# Side-chain replacements in a minibinder against a GFA family protein

The target was a GFA family protein from Pseudomonadota.

Target sequence: MSAGPVSATEQGAAPATATGRCLCGAVTFTAERPVRVSACHCAMCRRWSGGPYFVCEPENVTFAEGAPVGTYRSSDWAERGFCTRCGTALFYRLVETGAHYLNTFTIEDLGEPDFALQVFTDEKPGFYSFAEPTKCLTGPEIFAMFGAGEKDA

Starting binder sequence: GLRREILIYLRIMLLNLQKYKKEGRKEYLEMALKFMRITHERSKQDPELHREVIELMGFAAMKF

Modelled complex:
């Protein structure tokens, strides 16, 4: 009677909706499948996640009912989420908009999203580098990027 | 004070970015960039606040 949902994923194409979980499995969620990944090297992200924070921002993030998600209000506008059972870092979230910046490695069957961007490379420790060619932005470059419109006057 | 002022500017910025993402009208993007610049400049007076603002701007840059 109640058959499980039809699984089309074994035919090669990744489904548009991805599932995710913390290390212990107590937190689960669904989200739009990410196609792009960034890395943040800032000191806050490195302290929090234990390395550069590999992050995606998919739409439609929905945590399973009762998932043991704890939060730490890291600024007046943002919180960082984690599993209260195993400590897995889950997200940085803008409280005003609800936007999630998810820990990429919580997403199951991730595939090969495009590693597109590194931010705060001026804060990256010198002992590692990634071989993949990406766009890299330092803190000042990020603000120069946003300030370009000011010069149009 | 300054932290409350910055929060107000960030709310304006984020609301306009959200509207731009949803509707695509360039006037929302222009308003968001205006308040992003204001926030950056005003936050320089408080190093801890400035660092928090910079972190948010880094996440915001991932959309561009």
């Amino acid at each position: 009677m109640s058959a499980g949902p039809v699984s089309a994923t074994e035919q090669g194409a990744a489904p548009a909706t991805a599932t995710g979980r913390c290390l212990c499995g107590a937190v689960t969620f669904t989200a739009e499948r990410p196609v792009r990944v960034s890395a943040c090297h800032c000191a806050m992200c490195r302290r929090w996640s234990g390395g550069p924070y590999f992050v995606c921002e998919p739409e439609n993030v929905t945590f399973a009912e009762g998932a043991p998600v704890g939060t730490y209000r890291s600024s007046d506008w943002a919180e960082r989420g984690f599993c209260t059972r195993c400590g897995t870092a889950l997200f940085y979230r803008l409280v005003e908009t609800g936007a999630h910046y998810l820990n990429t490695f919580t997403i199951e069957d991730l595939g090969e999203p495009d590693f597109a961007l590194q931010v705060f490379t001026d804060e990256k420790p010198g002992f590692y580098s990634f071989a993949e060619p990406t766009k890299c932005l330092t803190g000042p470059e990020i603000f120069a990027m946003f300030g370009a419109g000011e010069k149009d006057a | 004070g300054l932290r409350r002022e910055i929060l107000i500017y960030l709310r304006i910025m984020l609301l306009n970015l959200q509207k731009y993402k949803k509707e695509g009208r360039k006037e929302y993007l222009e308003m968001a960039l205006k308040f992003m610049r204001i926030t950056h400049e005003r936050s320089k007076q408080d190093p801890e606040l400035h660092r928090e603002v910079i972190e948010l701007m880094g996440f915001a840059a991932m959309k561009f």

All structures and binding outcomes described here were computed, and none was checked by experiment.

## F59->V

The F59->V design was predicted to bind worse than its parent, the starting binder. From binder helix 3, F59 had packed against target C45, Y53, V55, Y92 and Y101. Valine reached only Y92 and Y101, suggesting that it was too short to fill this largely aromatic pocket.

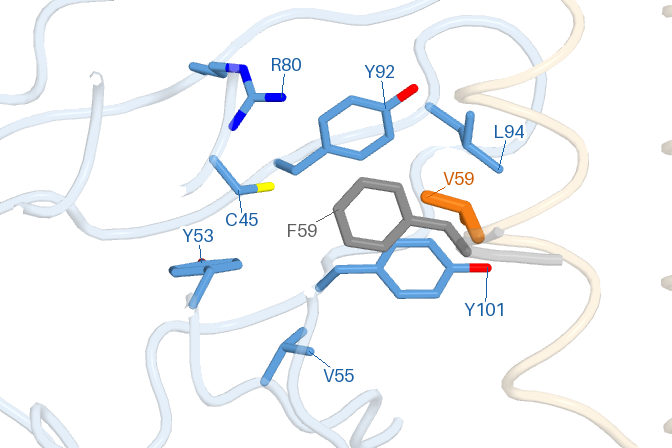
F59->V is shown with the old side chain in gray, the new one in orange, and target residues including C45, Y53, V55, Y92 and Y101 in blue. Here and below, any dashes link polar atoms that lie close in one sampled model; only those that persist from model to model count as bonds in the text.

## F59->M

For F59->M, the modelled consequence was weaker binding. Methionine is longer than valine, yet it also kept target Y92 and Y101 while losing C45, Y53 and V55. A flexible hydrophobic chain apparently could not stand in for the broad, rigid ring.

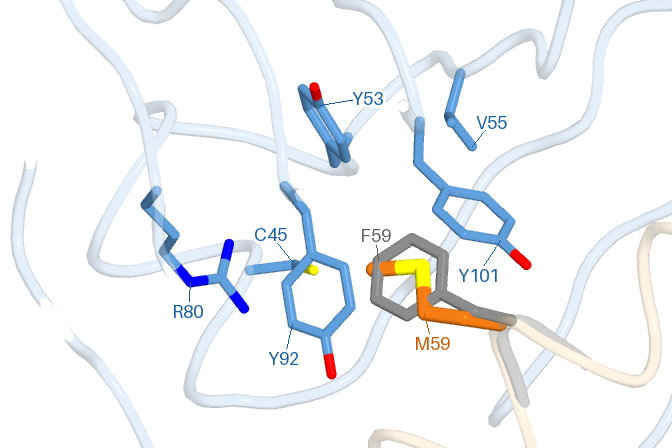
F59->M is shown among target C45, Y53, V55, Y92 and Y101.

## F59->S

Following F59->S, the binder was predicted to bind far more weakly. It could not be placed reliably on the target, so no new contacts could be assigned. Small, polar serine probably removed hydrophobic packing on which the pose depended, and F59 stayed.

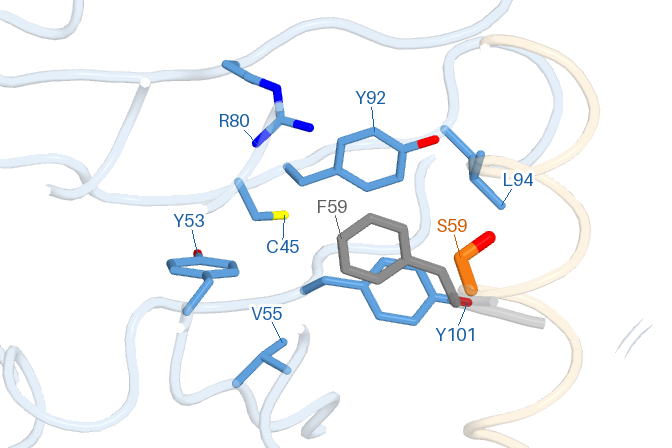
F59->S is shown with target C45, Y53, V55, Y92 and Y101.

## R37->H

As a result of R37->H, predicted affinity was essentially neither gained nor lost. R37 in binder helix 2 had rested against target G147, whereas histidine found no lasting partner. That contact appeared dispensable, and the parent was retained.

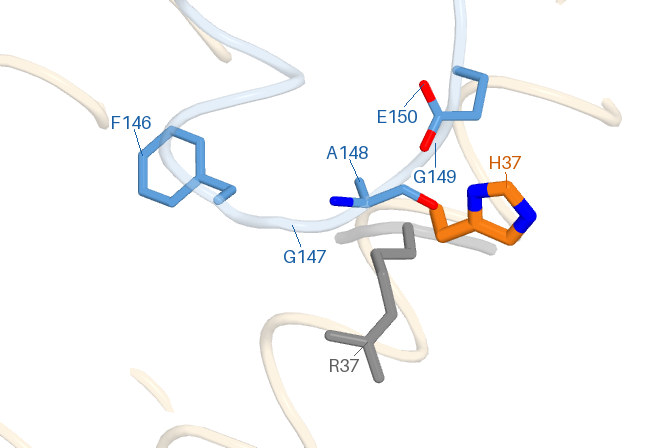
R37->H is shown beside the target stretch from F146 to E150.

## M36->Y

The M36->Y design bound worse in the prediction. Methionine in binder helix 2 had touched target F146, and tyrosine reached F143 as well. The added contact did not explain the decline, though a bulky ring with a polar hydroxyl may have fitted poorly against these phenylalanines.

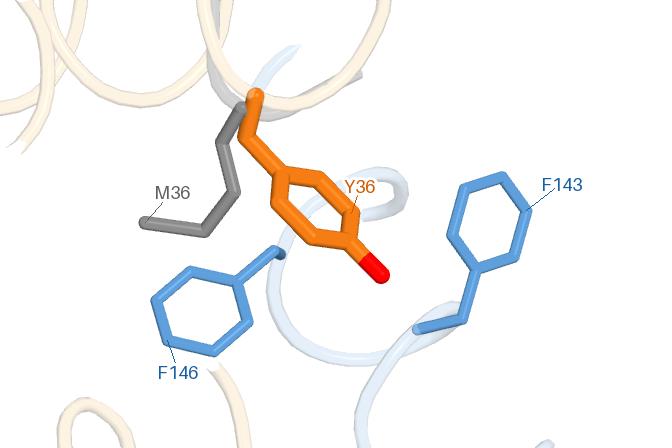
M36->Y is shown with target F143 and F146.

## R3->E

With R3->E, computed binding worsened. R3 in binder helix 1 had formed a salt bridge with target D76, and glutamate held no consistent contact. Reversing the charge removed an attraction and probably introduced repulsion from the aspartate.

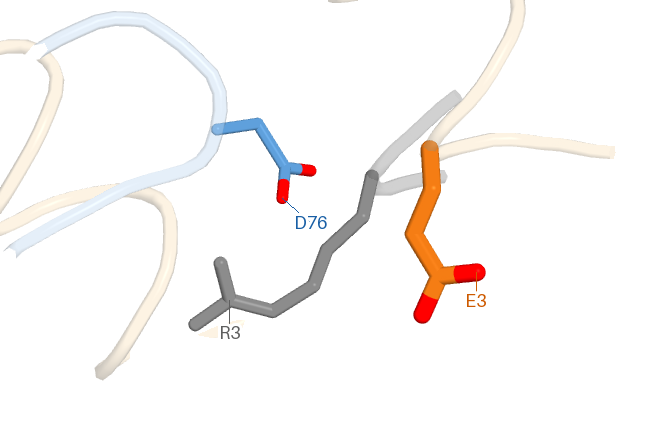
R3->E is shown with target D76.

## A61->M

Following A61->M, the binder was expected to bind about as strongly as before. On binder helix 3, methionine kept alanine's contact with target F146 and exchanged I142 for L137 and M145.

Elsewhere, the backbone of binder F59 gained a hydrogen bond to target Y101, and binder K63 gained one to the target E57 backbone, plus a salt bridge with target E59. Binder L14 lost target L94. These shifts seemed to balance, and the replacement was not kept.

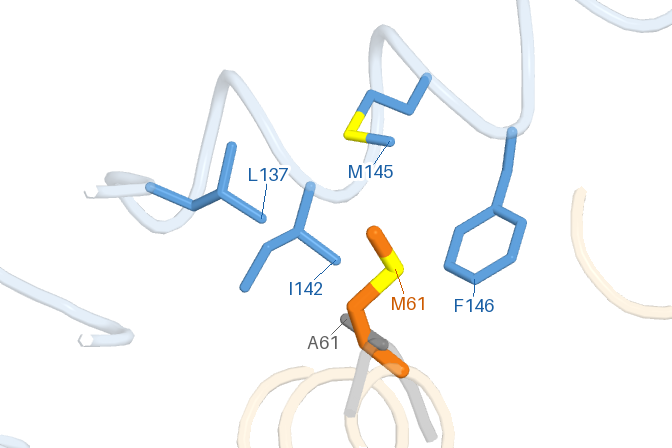
A61->M is shown with target L137, I142, M145 and F146.

## R11->H/F59->V

As a result of R11->H/F59->V, predicted affinity fell. In binder helix 1, histidine still lay against target E96 but replaced arginine's salt bridge with a hydrogen bond. Valine again lost target C45, Y53 and V55. Since F59->V had been unfavorable alone, it may have accounted for the decline, leaving histidine's effect unresolved.

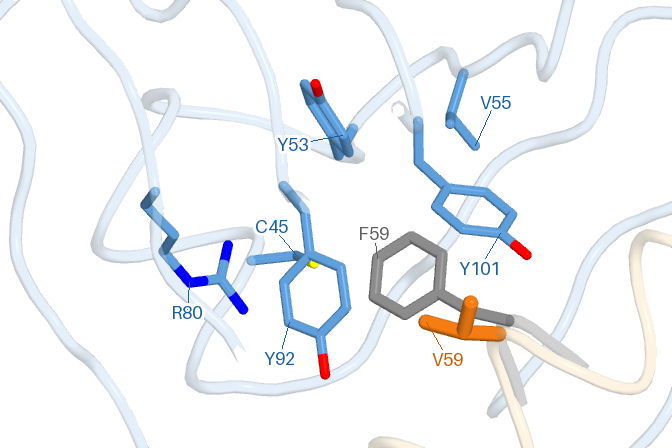
F59->V from the paired replacement is shown with target C45, Y53, V55, Y92 and Y101.

## Y9->R

The Y9->R design was predicted to bind about the same. Neither side chain at this binder helix 1 position engaged the target consistently. Binder M57 picked up a contact with target F146 without evident benefit, and the parent stood.

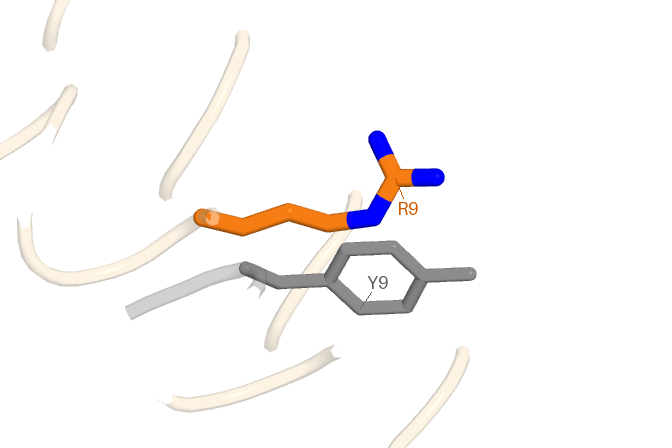
Y9->R is shown with no target residue near enough to draw.

## E52->L

For E52->L, the modelled consequence was improved binding. Glutamate in binder helix 3 had lain against target S75 and W77 without forming a salt bridge. Leucine preserved those contacts and added target M44. A nonpolar side chain probably suited the methionine and tryptophan better and avoided the cost of partly burying a charge. This design became the parent.

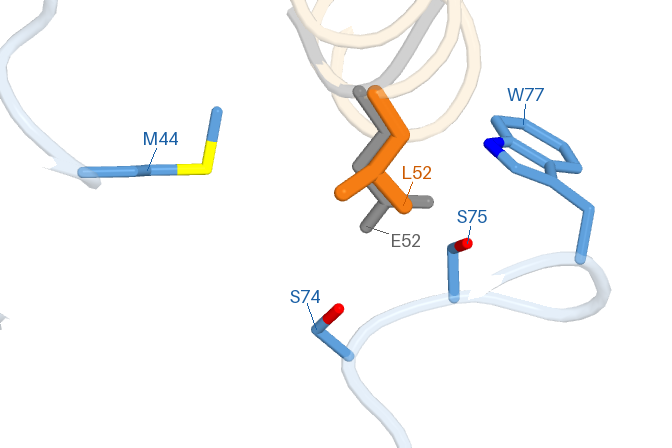
E52->L is shown with target M44, S74, S75 and W77.

## L7->F/K44->S

Following L7->F/K44->S, the binder was predicted to bind more weakly than the new parent. Phenylalanine in binder helix 1 met target D76 and W77, as leucine had. Position 44 in binder helix 2 had no regular target partner before or after. The contacts offered no explanation, and neither replacement could be blamed individually.

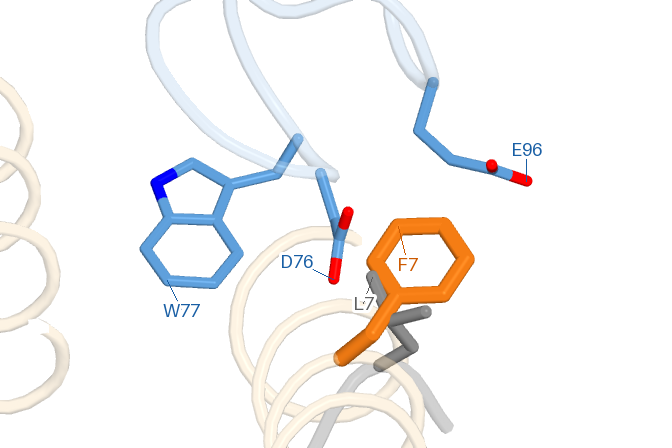
L7->F is shown with target D76, W77 and E96.

## L7->R

L7->R resulted in little change in expected affinity. Arginine stayed against target D76, hydrogen-bonded to its backbone and formed a salt bridge with target E96. However, it gave up packing on target W77 and approached the like charge of target R73. The gains and costs plausibly cancelled, and leucine was retained.

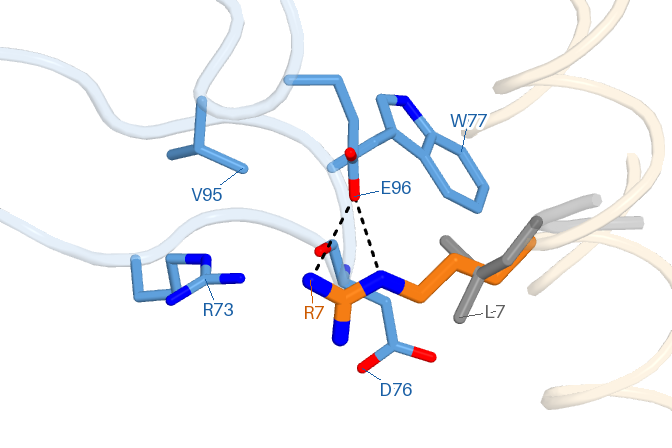
L7->R is shown with target R73, D76, W77 and E96.

## H50->F

The H50->F design bound worse in the model. Neither histidine nor phenylalanine at this binder helix 3 position made a persistent target contact, so the contacts left the loss unexplained.

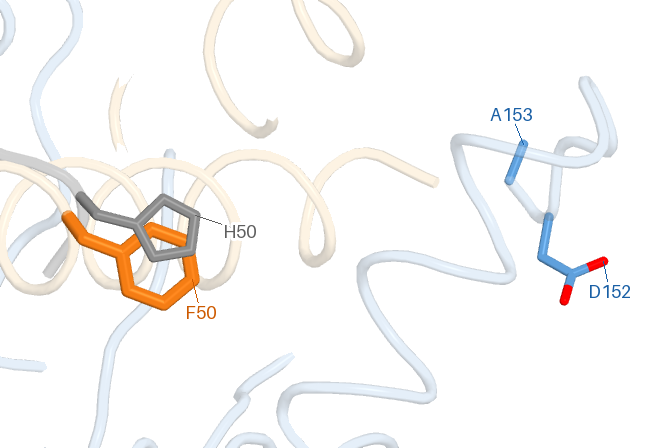
H50->F is shown with target D152 and A153.

## A60->L

With A60->L, predicted binding improved. Alanine in binder helix 3 had only grazed target Y101 and F146, and leucine brushed L94 as well. The contacts remained light, but the larger side chain may have filled spare space between these hydrophobic residues. A60->L joined E52->L in the parent.

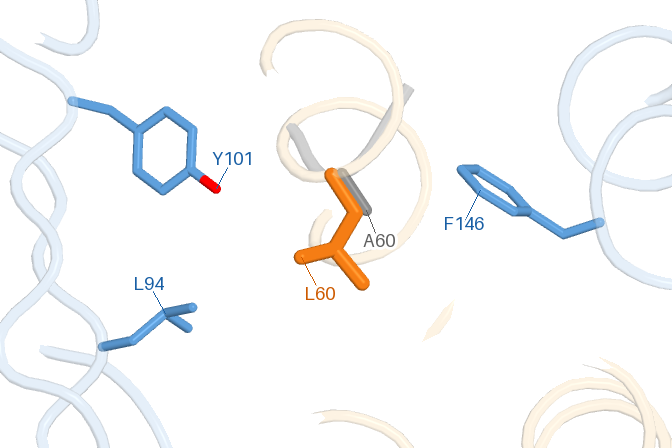
A60->L is shown with target L94, Y101 and F146.

## L14->A

Following L14->A, modelled binding was about as strong as before. Leucine in binder helix 1 had packed against target L94, while alanine merely skimmed E96 and T97. Binder Q18 gained target T97, binder R37 gained target F146, and binder A61 moved from target F146 to M145. These adjustments may have compensated for the smaller side chain, and the parent was unchanged.

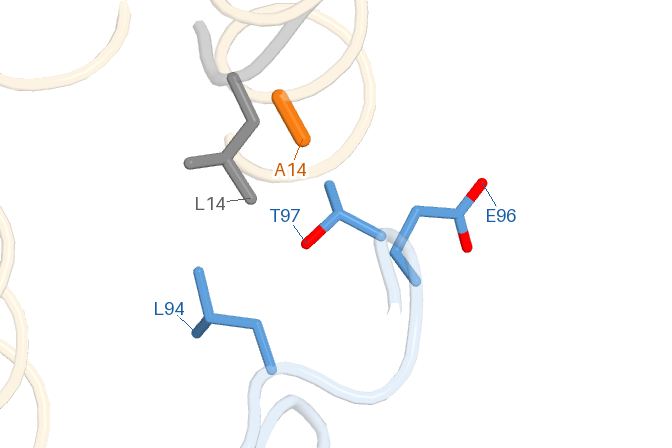
L14->A is shown with target L94, E96 and T97.

## L56->I

As a result of L56->I, computed affinity dropped. Both isomers contacted target W77 and L94 from binder helix 3, but binder L14 lost its own contact with L94. Isoleucine branches closer to the backbone, which may have disturbed the local fit.

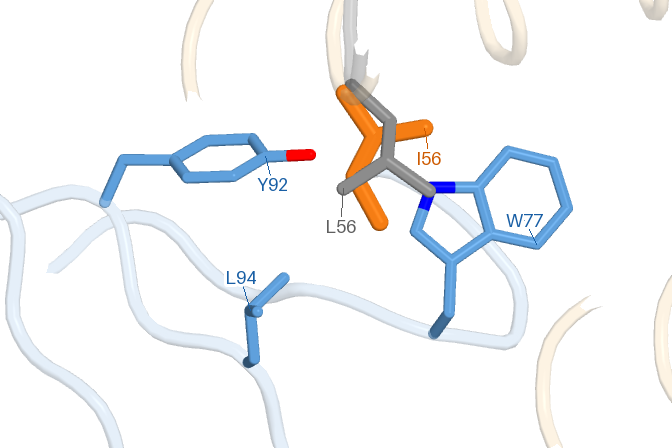
L56->I is shown with target W77, Y92 and L94.

## L10->I/H40->Y

The L10->I/H40->Y design was predicted to bind better. The partners were unchanged: position 10 in binder helix 1 met target W77, and position 40 in helix 2 met target F143. Tyrosine may have offered a broader aromatic face, or isoleucine a closer fit, but neither was tested alone. Both were carried into the parent.

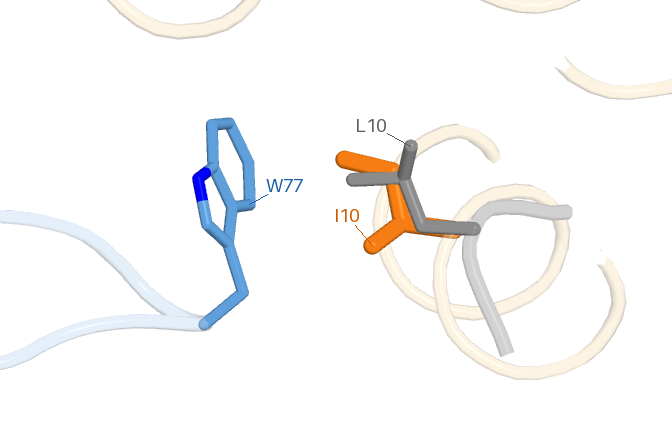
L10->I is shown with target W77.

## Y40->R/M62->Q

For Y40->R/M62->Q, the predicted consequence was far weaker binding, in a different pose. Binder Y40 had packed against target F143, and M62 in binder helix 3 against target S38, V55 and L117. Arginine instead touched target T97 and formed a salt bridge with E59. Glutamine hydrogen-bonded to target R80 and met Y92 through packing and a backbone hydrogen bond.

The new polar interactions apparently could not make up for the original nonpolar packing, although the share due to each replacement was unknown.

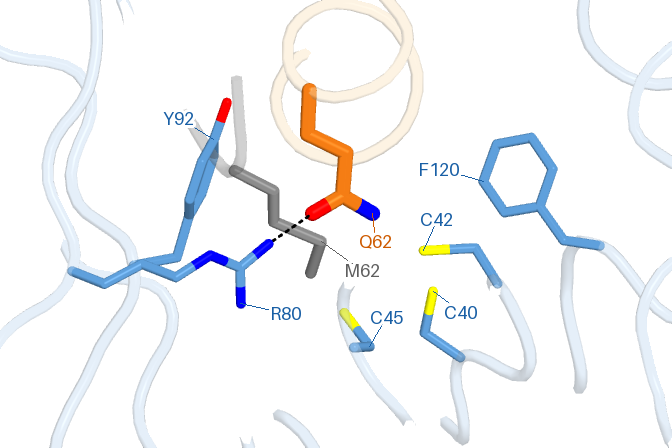
M62->Q is shown with target C40, C42, C45, R80, Y92 and F120, with the old binder overlaid on the new pose.

## M36->S

Following M36->S, the binder was expected to bind about as strongly as its parent. Serine still touched target F146, while binder M57 lost target I142. Together with M36->Y, this suggested that the position tolerated shrinking better than added bulk, although the parents differed. Methionine was kept.

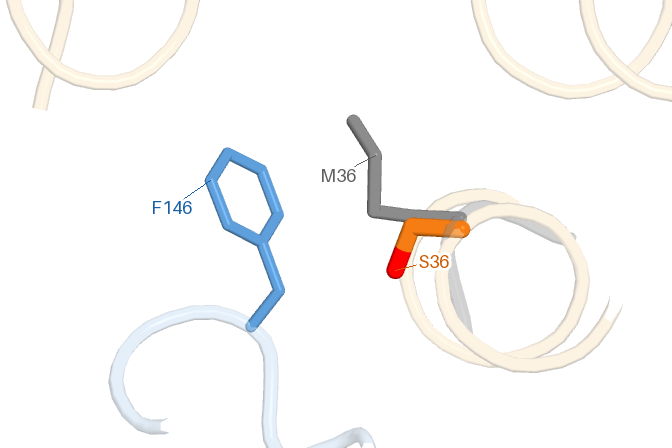
M36->S is shown with target F146.

## L10->I/H40->Y/E52->L/A60->L

The best design overall combined these replacements. It had a confidently modelled interface and was predicted to bind far better than the starting binder.

Final binder sequence: GLRREILIYIRIMLLNLQKYKKEGRKEYLEMALKFMRITYERSKQDPELHRLVIELMGFLAMKF

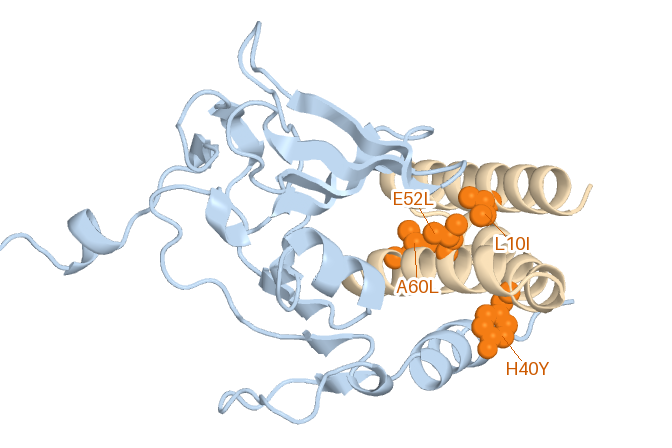
The final complex is shown with the target in pale blue, the binder in pale orange, and the side chains of L10->I/H40->Y/E52->L/A60->L as orange spheres.

## What the predictions favored

The predictions favored a largely hydrophobic interface centered on binder helix 3. The clearest preference was for phenylalanine at 59, against target C45, Y53, Y92 and Y101. Leucine was preferred at binder 52 beside target M44 and W77, at 56 against target W77 and L94, and at 60 near target L94, Y101 and F146. Binder I10 and Y40, facing target W77 and F143 respectively, were supported only as a pair, and the case for keeping binder M62 also rested on a paired replacement.

Around this core, the predictions favored a positive side chain at binder 3, opposite target D76. The final model also paired binder R11, K21, R37 and E55 with target E96, E59, E150 and R80, respectively, though the individual value of those salt bridges was not established. Binder positions 7, 9, 14, 36, 37 and 61 each tolerated a replacement without predicted gain.

The predictions argued against smaller or nonaromatic residues at binder 59, a negative charge at 3, tyrosine at 36, phenylalanine at 50 and isoleucine at 56. They also disfavored L7->F/K44->S and, much more strongly, Y40->R/M62->Q. Extra contacts alone were a poor guide, and the predicted gains came from uncharged side chains set against the target's hydrophobic and aromatic residues.